Biochemist: How does an antibody grip a surface where acidic side chains, lysines and hydrophobic patches lie close together? That is the problem posed by this largely helical site on a DNA-binding protein from Niallia.

The target sequence is: MENQIKIICPIDCGNAPKKQVLKEVCMAFALKEITSILEELADNITWNNIGQTSISGKEQVKQALIDDHTDQPTEIHIETIITHGNTGFVNGMVLMKNHHNYAFCHVYQFTSAGKKGKIKEITSYIIKLI

The starting antibody Fv is: VH: QVQLQQSGPGLVKPSGTLSLTCAVSGASVSNVLHWSWVRQSPGRGLEWIGGIQYGGNIYYSPSLKSRVTMSVDQPKNQFSLHLTSVTAADTAVYYCARLTFRYAYWGQGTLVTVSS VL: DIQLTQSPSSLSVSVGDRVTITCRASQAIDINLAWYQQKPGKAPKLLLYAVDALQSGVPSRFSGSGSGTDFTLTISSLQPEDFATYYCQHKNNRVFFGGGTKVEIK

Backbone model:
Amino acid sequence: MENQIKIICPIDCGNAPKKQVLKEVCMAFALKEITSILEELADNITWNNIGQTSISGKEQVKQALIDDHTDQPTEIHIETIITHGNTGFVNGMVLMKNHHNYAFCHVYQFTSAGKKGKIKEITSYIIKLI
Amino acid sequence: QVQLQQSGPGLVKPSGTLSLTCAVSGASVSNVLHWSWVRQSPGRGLEWIGGIQYGGNIYYSPSLKSRVTMSVDQPKNQFSLHLTSVTAADTAVYYCARLTFRYAYWGQGTLVTVSS
Amino acid sequence: DIQLTQSPSSLSVSVGDRVTITCRASQAIDINLAWYQQKPGKAPKLLLYAVDALQSGVPSRFSGSGSGTDFTLTISSLQPEDFATYYCQHKNNRVFFGGGTKVEIK
Repeated sequence: MENQIKIICPIDCGNAPKKQVLKEVCMAFALKEITSILEELADNITWNNIGQTSISGKEQVKQALIDDHTDQPTEIHIETIITHGNTGFVNGMVLMKNHHNYAFCHVYQFTSAGKKGKIKEITSYIIKLI
Repeated sequence: QVQLQQSGPGLVKPSGTLSLTCAVSGASVSNVLHWSWVRQSPGRGLEWIGGIQYGGNIYYSPSLKSRVTMSVDQPKNQFSLHLTSVTAADTAVYYCARLTFRYAYWGQGTLVTVSS
Repeated sequence: DIQLTQSPSSLSVSVGDRVTITCRASQAIDINLAWYQQKPGKAPKLLLYAVDALQSGVPSRFSGSGSGTDFTLTISSLQPEDFATYYCQHKNNRVFFGGGTKVEIK
């Protein structure tokens, strides 16, 4: 079935410019929408997947996302989005079709505090759920 | 970069079906998620018809919902619009678009005339 | 459902004039308010997003303001290339456009 994916997000998760960006980036990560992610990245992006890998450069992030063969989500739950200055935070959980569900926390650094800032650093904590 | 190329007939008979296709390059239509159709007729300005949002969820304009269908052809990397039971009021320029929070990408536009 | 009402529907103005266009939402909306410029025969062009953020390549004579239900696009000194139709837009899971404001040469 061409099933729609259930998305749960607090009412206030898009009530600021950076929160709207992070909501869309978080969705794009779970859905493997590479274009939406890359549009928001600075050229000198670093992605620190804690306990696993560290990736530098926009092209290297693109390739890592292409090589990611994890299963398809059925639900994406965003619990909290917080932004302050050039820093952002998103946590939540993803329910997977194969039941290998996970919780996540992503910490973001932007190039500036302004509305035009791009993401220059991502630190990810991804925890498998039993 | 994302590029959108439209195709489809520019003339449709009354009570027929208007059918348009948008070919996407630079992005995947599968699991992707801000594809829209927008039309523009004299006297109505820009009118959003419908769109594919997060997780492939499709939303339609309430005023057109009973007559509109959108679909995705993943192998061809295309998405399509079908509008049934057309009348002269459906004569418009039709655009496919990707409309995100801070970016907009538009197809070239297709004039569709509903005429006997 | 959200309705966006633009005013005026048209303006006759001269180069150098200050132009103000308003957009009123039928209910309070968040920061997802954008402005588009459209010239005849062309697709709309995004000018501003998030109420007041200029898209890349948009001249600084364009500015936006507002909150809640009332939003404004201002052109501080109209240039010849600014004669066009302007639309406001709000987006959530659906997309809503204002009725447009045609800015014409006097």

Structural biologist: Every structure and outcome here comes from computational prediction, with nothing measured. Numbering runs sequentially along each chain, without an antibody scheme. At the start, heavy-chain CDR-H3 lies across target Pro17, Val21, Glu39 and Glu40, while light-chain CDR-L2 meets the target loop carrying Lys115 and Lys116.

Biochemist: Taking that as the working design, what do heavy-chain Arg102Asp and light-chain Asp30His do?

Structural biologist: The modelled interaction gets much weaker, and the mutant has no reliable placement. Heavy-chain Arg102 normally rests on target Val21, forms a salt bridge with Glu40 and hydrogen-bonds to the backbone of Lys115 and Gly117. Aspartate cannot donate those bonds and would probably repel the glutamate. Light-chain Asp30 only grazes target Gly14, though its mutation may contribute.

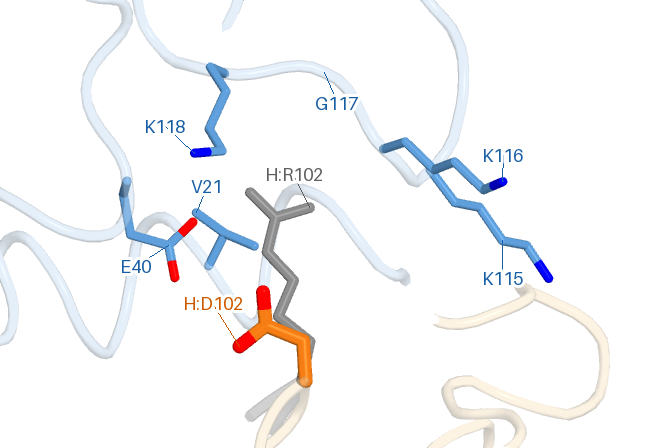
Heavy-chain Arg102Asp is overlaid on the earlier pose, with the old side chain gray, the new one orange and target residues, including Val21, Glu40 and Lys115, blue. Here and below, any dashes link polar atoms that lie close in one sampled model; some don't hold up in repeat predictions, and the text doesn't count them.

Biochemist: What about heavy-chain Ser30Thr and Leu99Tyr with light-chain Ile31Asp?

Structural biologist: Predicted affinity is about the same, so the working design stands. Light-chain residue 31 exchanges packing against target Ala16 and Pro17 for a salt bridge to Lys115, possibly an even trade, while several backbone hydrogen bonds rearrange. Heavy-chain Thr30 just reaches target Glu33, and heavy-chain residue 99 makes no lasting contact in either form.

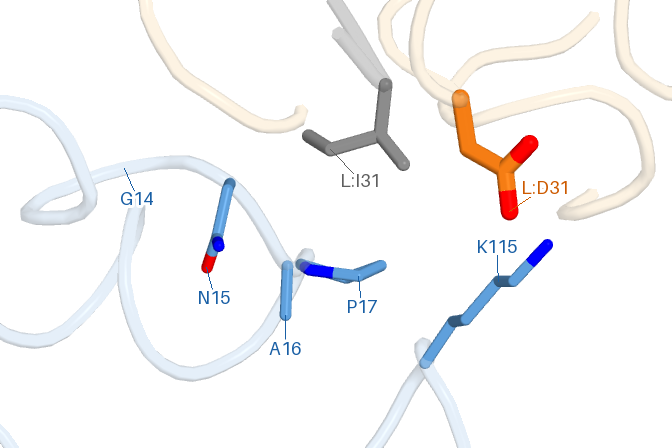
Light-chain Ile31Asp appears with target Ala16, Pro17 and Lys115.

Biochemist: And heavy-chain Asn31Gly with Tyr103His?

Structural biologist: The modelled interface improves, and both mutations enter the working design. Heavy-chain His103 still lies against target Glu39, without the tyrosine's hydrogen bond to its backbone. Heavy-chain Gly31 brushes target Leu31 as well as Glu33, and the backbone of heavy-chain Phe101 gains a hydrogen bond to target Glu24. Smaller residues may let the loops settle, but neither mutation can be credited alone.

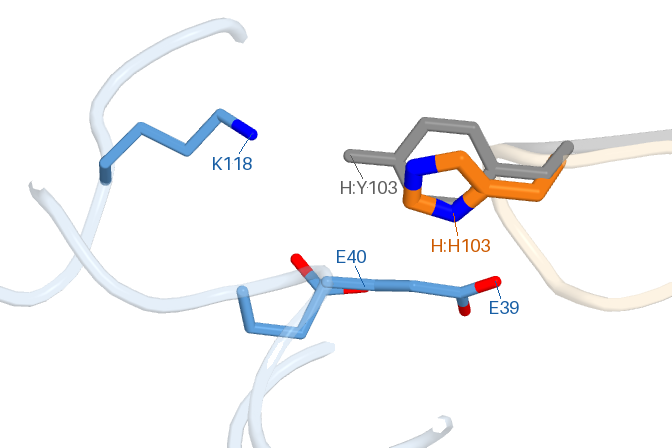
Heavy-chain Tyr103His is shown beside target Glu39, Glu40 and Lys118.

Biochemist: How does the mutant with heavy-chain Gly56Val and light-chain Tyr49Gln fare?

Structural biologist: It is expected to reduce affinity sharply and is dropped. Beforehand, heavy-chain Gly56 only skims target Asn3 and Gln4, as light-chain framework Tyr49 does target Lys115 and Lys116. No dependable complex emerges, and such faint contacts do not explain why.

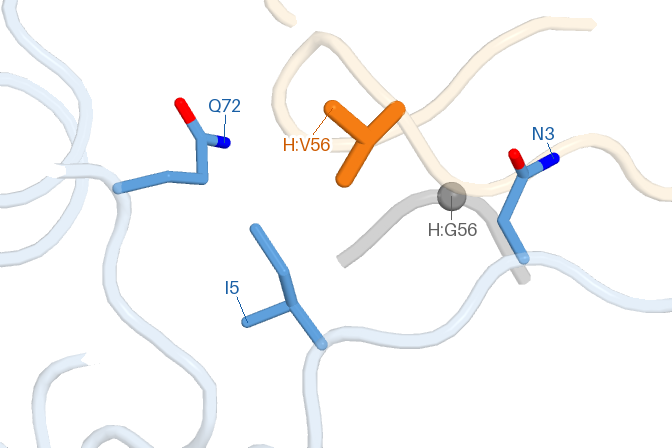
Heavy-chain Gly56Val is drawn with target Asn3, Ile5 and Gln72.

Biochemist: Suppose the heavy chain takes Ser28Ile, Tyr54Phe and Phe101His.

Structural biologist: The modelled interface deteriorates badly, leaving the docking uncertain, so none is kept. Heavy-chain Phe101 covers target Pro17, Gln20 and Val21, a mostly nonpolar patch that may suit histidine poorly. Heavy-chain Tyr54 also gives up the hydroxyl that bonds to target Lys23, while heavy-chain Ser28 has only marginal contact with target Glu33 to lose. Their effects cannot be separated.

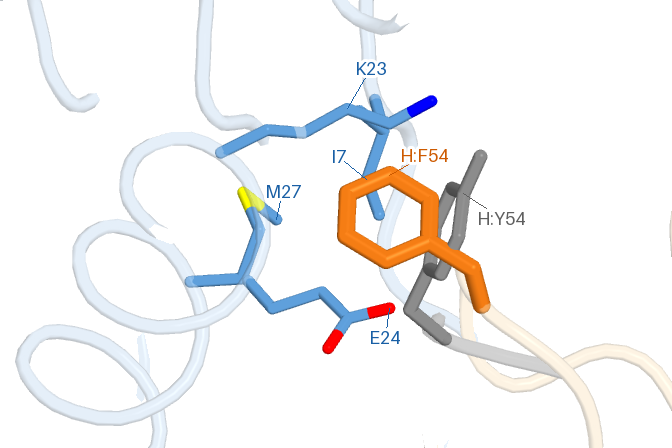
Heavy-chain Tyr54Phe sits among target Ile7, Lys23, Glu24 and Met27.

Biochemist: What happens with heavy-chain Asn57Thr and light-chain Asp52Tyr?

Structural biologist: Predicted binding becomes far weaker, with no convincing pose, and the pair is discarded. Light-chain Asp52 forms a salt bridge with target Lys115 that a bulky, neutral tyrosine cannot preserve. That seems the likelier cause, since heavy-chain Asn57 hardly meets target Gln4 and Ile5.

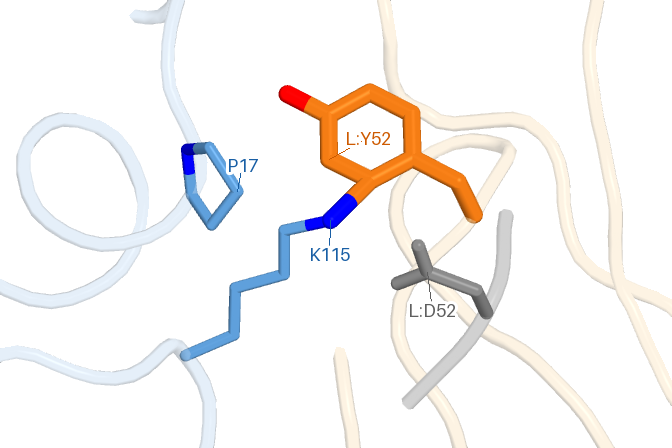
Light-chain Asp52Tyr is shown with target Pro17 and Lys115.

Biochemist: And heavy-chain Phe101Tyr and Arg102Asn, together with light-chain Tyr49Trp?

Structural biologist: These greatly weaken the modelled interaction and are not retained. The mutant's position is unresolved, but asparagine at heavy-chain 102 lacks the charge to pair with target Glu40, and tyrosine at heavy-chain 101 would bring a hydroxyl toward target Pro17 and Val21. Either could be costly, as could the larger light-chain ring near target Lys115 and Lys116.

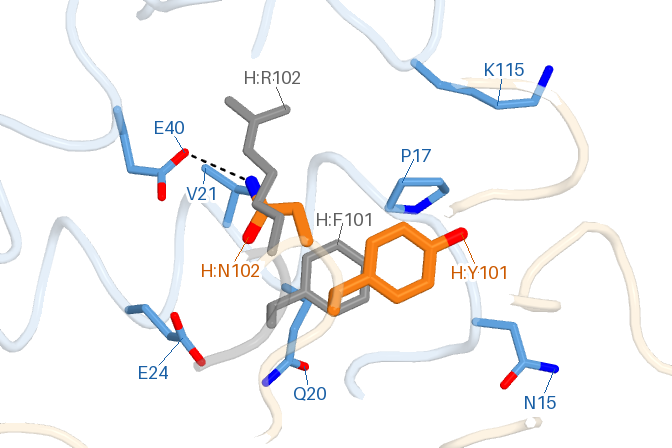
Heavy-chain Phe101Tyr and Arg102Asn appear with target Pro17, Gln20, Val21 and Glu40.

Biochemist: What comes of heavy-chain Asn57Lys with light-chain Ile31Tyr?

Structural biologist: The modelled interaction gets stronger, and the working design adopts both. Where isoleucine covers target Ala16 and Pro17, light-chain Tyr31 also spreads over target Asn15 and Gln20 and hydrogen-bonds to the Gly14 backbone. A broad ring with a polar tip plausibly suits this junction of loop and helix. Light-chain Ala53 also gains packing against target Lys116. Heavy-chain Lys57 merely grazes target Gln4, although it may share the credit.

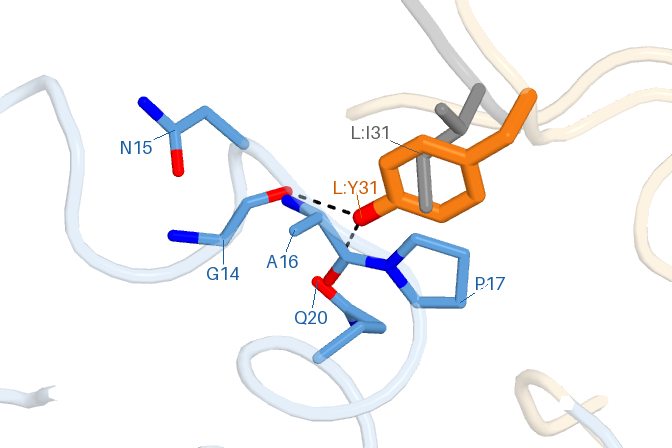
Light-chain Ile31Tyr is drawn against target Gly14, Asn15, Ala16, Pro17 and Gln20.

Biochemist: How about heavy-chain Ser30Arg and Thr100Ser plus light-chain Lys91Arg?

Structural biologist: That combination is expected to reduce affinity, so it is set aside. Heavy-chain Arg30 only brushes target Lys32, and heavy-chain residue 100 stays loosely near target Glu24 and Glu39. Light-chain residue 91 gains a salt bridge to target Glu24, while light-chain Ala53 loses its packing against target Lys116. With other contacts also forming, the decline has no clear explanation.

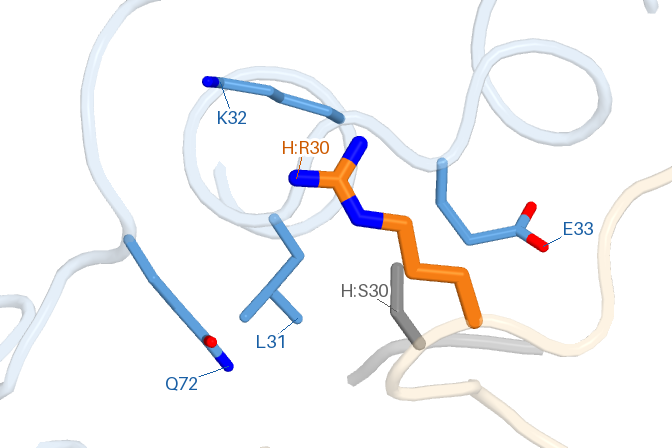
Heavy-chain Ser30Arg appears near target Leu31, Lys32, Glu33 and Gln72.

Biochemist: What if heavy-chain Ser30Arg comes with heavy-chain Tyr54Phe and light-chain Leu54Asp?

Structural biologist: The modelled interaction holds roughly level, and the working design is unchanged. Heavy-chain Arg30 hydrogen-bonds to target Gln72 and the Leu31 backbone. The ring at heavy-chain 54 keeps target Lys23 and Met27 but swaps Glu24 for Ile7. Light-chain Asp54 turns a glancing contact with target Lys116 into a salt bridge. Gains and costs may cancel.

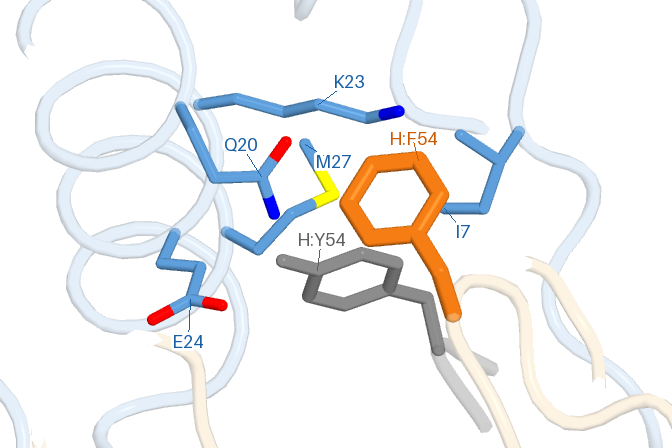
Heavy-chain Tyr54Phe is shown with target Ile7, Lys23, Glu24 and Met27.

Biochemist: And just heavy-chain Ser30Arg and Tyr54Phe?

Structural biologist: The modelled interface deteriorates, so the pair is left out. Heavy-chain Arg30 makes only faint contacts, much like the serine, and heavy-chain Phe54 retains target Glu24 and Met27 but loses Lys23. This mutant differs from the previous one only in lacking light-chain Leu54Asp, which suggests that the aspartate helps, probably by pairing with target Lys116.

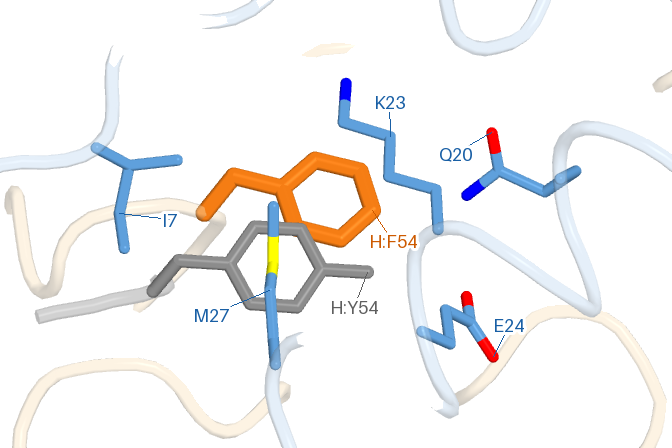
Target Gln20, Lys23, Glu24 and Met27 are drawn around heavy-chain Tyr54Phe.

Biochemist: What do heavy-chain Ser28Gly and Ser30Arg do alongside light-chain Leu54Asp?

Structural biologist: They are expected to enhance affinity, and all three join the working design. Light-chain Asp54 again pairs with target Lys116. Heavy-chain Arg30 now lies along target Lys32 and Ile34 and hydrogen-bonds to the backbone of Leu65 and Asp68. Heavy-chain residue 28 leaves target Glu33 for light contacts around Ile34 and Ile66, and heavy-chain Leu33 and Lys57 settle against target Leu31 and Gln4, respectively. Glycine's flexibility may let the arginine reach this position, though that is an inference.

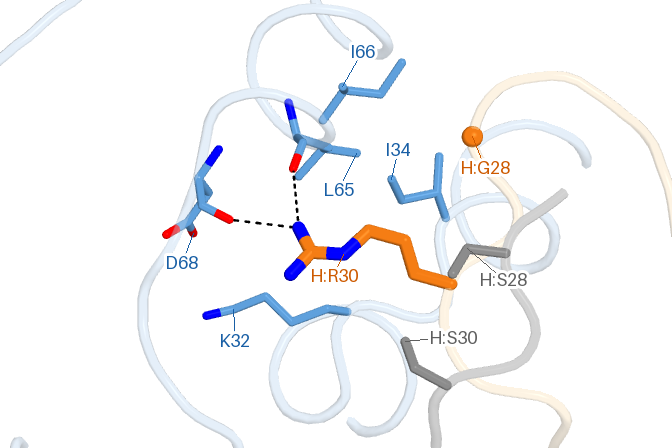
Heavy-chain Ser30Arg and Ser28Gly appear with target Lys32, Ile34, Leu65 and Asp68, with the old binder overlaid on the new pose.

Biochemist: What is the effect of heavy-chain Ala27Val and Tyr54Arg with light-chain Asp52Tyr?

Structural biologist: Expected affinity falls steeply, no trustworthy arrangement remains, and nothing carries forward. Heavy-chain Tyr54 now rests on target Glu24, Met27 and Leu31 and hydrogen-bonds to Ser36, a partly greasy surface that arginine may fit poorly. The light-chain mutation again removes the charge facing target Lys115. Heavy-chain Ala27 scarcely reaches target Lys62, making it a less obvious suspect.

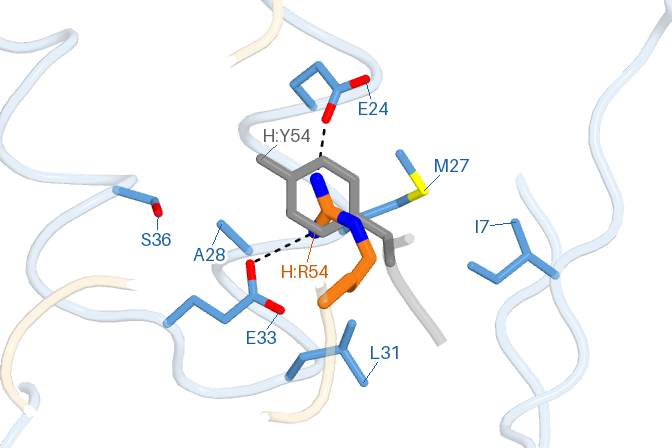
Heavy-chain Tyr54Arg is shown among target Glu24, Met27, Leu31 and Ser36.

Biochemist: And Gly28Ser, Lys57Asn and His103Ser, all in the heavy chain?

Structural biologist: The modelled interaction gets much weaker, so the working design stays. Heavy-chain Ser103 barely reaches target Glu39, whereas histidine presses against it and hydrogen-bonds to Glu40. Heavy-chain Asn57 lets go of target Gln4. Heavy-chain Ser28 bonds through its backbone to target Glu33, but heavy-chain Arg30 loses its packing against target Lys32. That fits the proposed role for glycine without isolating it, and new contacts elsewhere evidently fail to compensate.

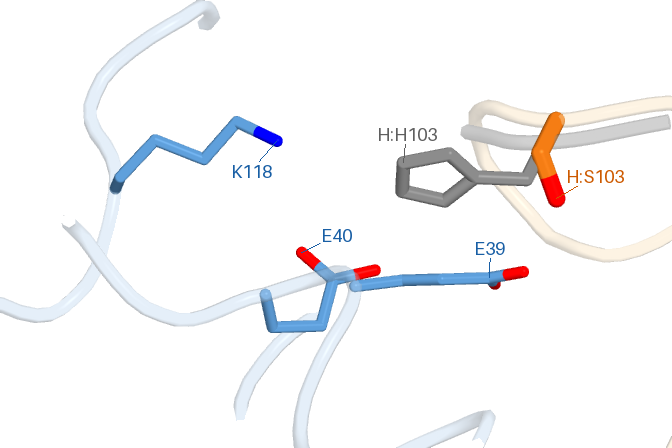
Heavy-chain His103Ser is drawn beside target Glu39, Glu40 and Lys118.

Biochemist: How do heavy-chain Arg30Leu and Lys57Gln compare?

Structural biologist: Predicted affinity is essentially unchanged, and neither is adopted. Heavy-chain Leu30 loses the arginine's bonds to the target backbone and only skims target Lys32, while heavy-chain Gln57 loosens contact with target Gln4. Heavy-chain Tyr54 picks up target Lys23. Either that compensates, or the lost contacts matter less than their appearance suggests.

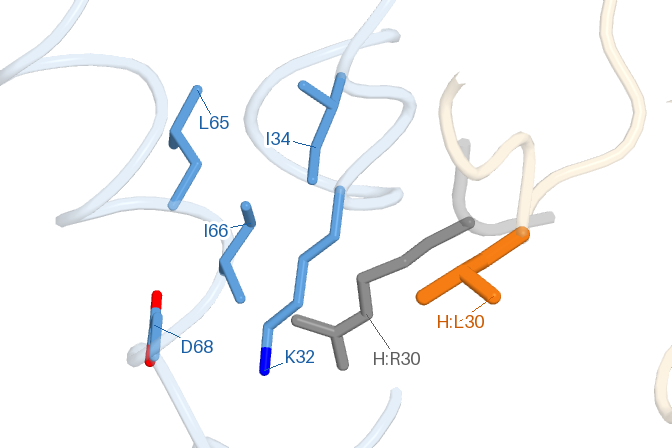
Heavy-chain Arg30Leu appears with target Lys32, Ile34, Leu65 and Asp68.

Biochemist: What about heavy-chain Gly28Trp with Arg30Tyr?

Structural biologist: The modelled interface deteriorates severely, and both are rejected. Heavy-chain Trp28 lies against target Glu33 and bonds to the Lys32 backbone, and heavy-chain Tyr30 trades the arginine's contacts for a hydrogen bond to target Gln72. The antibody shifts, however, and packing against target Leu31 and Gln4 is lost. Two large rings may be more than CDR-H1 can accommodate in its previous position.

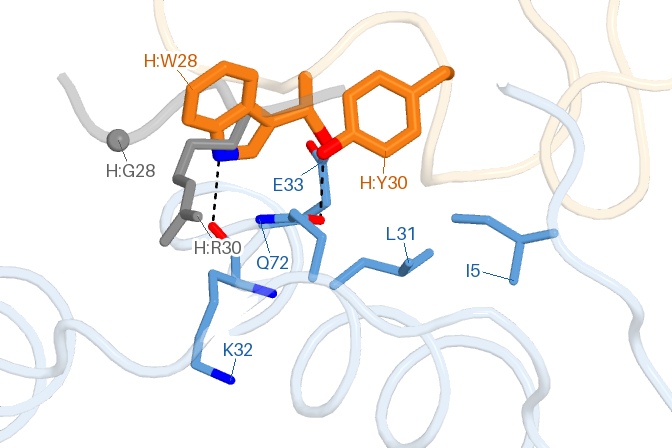
Heavy-chain Arg30Tyr and Gly28Trp are shown with target Lys32, Glu33 and Gln72, with the old binder superimposed on the new pose.

Biochemist: And heavy-chain Arg98Asn with light-chain Asp54Tyr?

Structural biologist: This mutant is expected to reduce affinity greatly, cannot be placed with confidence and is not kept. Heavy-chain Arg98 pairs with target Glu33 and hydrogen-bonds to Ser36, while light-chain Asp54 pairs with target Lys116. Neutralizing both probably removes attraction on opposite sides of the site, though their shares are unknown.

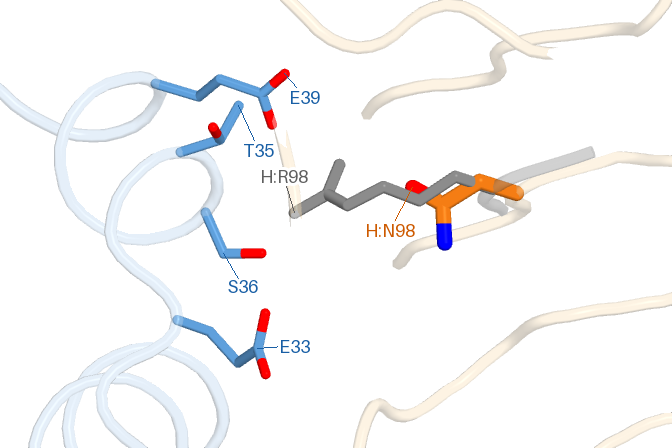
Heavy-chain Arg98Asn is drawn with target Glu33, Thr35, Ser36 and Glu39.

Biochemist: Which design comes out best overall?

Structural biologist: The one carrying heavy-chain Ser28Gly, Ser30Arg, Asn31Gly, Asn57Lys and Tyr103His with light-chain Ile31Tyr and Leu54Asp. Its modelled interaction is far stronger than the starting design's, and its interface is confidently predicted.

Its sequence is: VH: QVQLQQSGPGLVKPSGTLSLTCAVSGAGVRGVLHWSWVRQSPGRGLEWIGGIQYGGKIYYSPSLKSRVTMSVDQPKNQFSLHLTSVTAADTAVYYCARLTFRHAYWGQGTLVTVSS VL: DIQLTQSPSSLSVSVGDRVTITCRASQAIDYNLAWYQQKPGKAPKLLLYAVDADQSGVPSRFSGSGSGTDFTLTISSLQPEDFATYYCQHKNNRVFFGGGTKVEIK

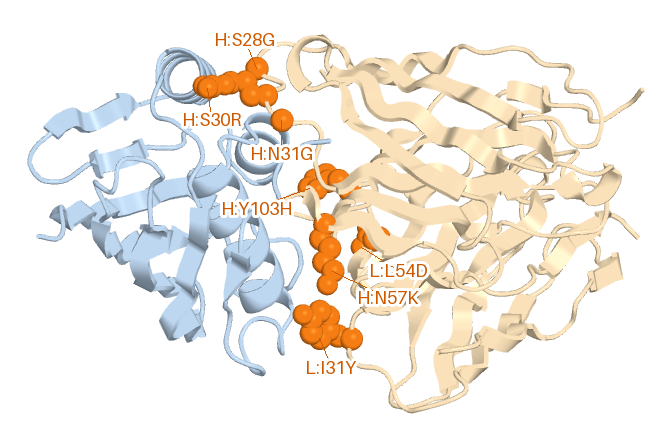
The whole final complex shows the target in pale blue and the binder in pale orange, with side chains that differ from the start as orange spheres.

Biochemist: So what does this target want from a binder?

Structural biologist: The predictions favor complementary charges around aromatic packing. Heavy-chain Arg98 and Arg102 meet target Glu33 and Glu40, while light-chain Asp52 and Asp54 meet target Lys115 and Lys116. Heavy-chain Phe101 and light-chain Tyr31 cover the patch around target Pro17, heavy-chain Tyr54 covers target Met27 and Leu31, and heavy-chain His103 offers a compact polar ring to target Glu39 and Glu40.

They also favor glycine at heavy-chain 28 and 31, while heavy-chain 30 and 57 appear more tolerant, accepting leucine and glutamine together. They argue against removing those charge pairs, making heavy-chain 101 more polar, or adding bulk at heavy-chain 28 or 56. Because the mutations come in groups, these preferences remain inferences, and an extra salt bridge alone does not guarantee stronger predicted binding.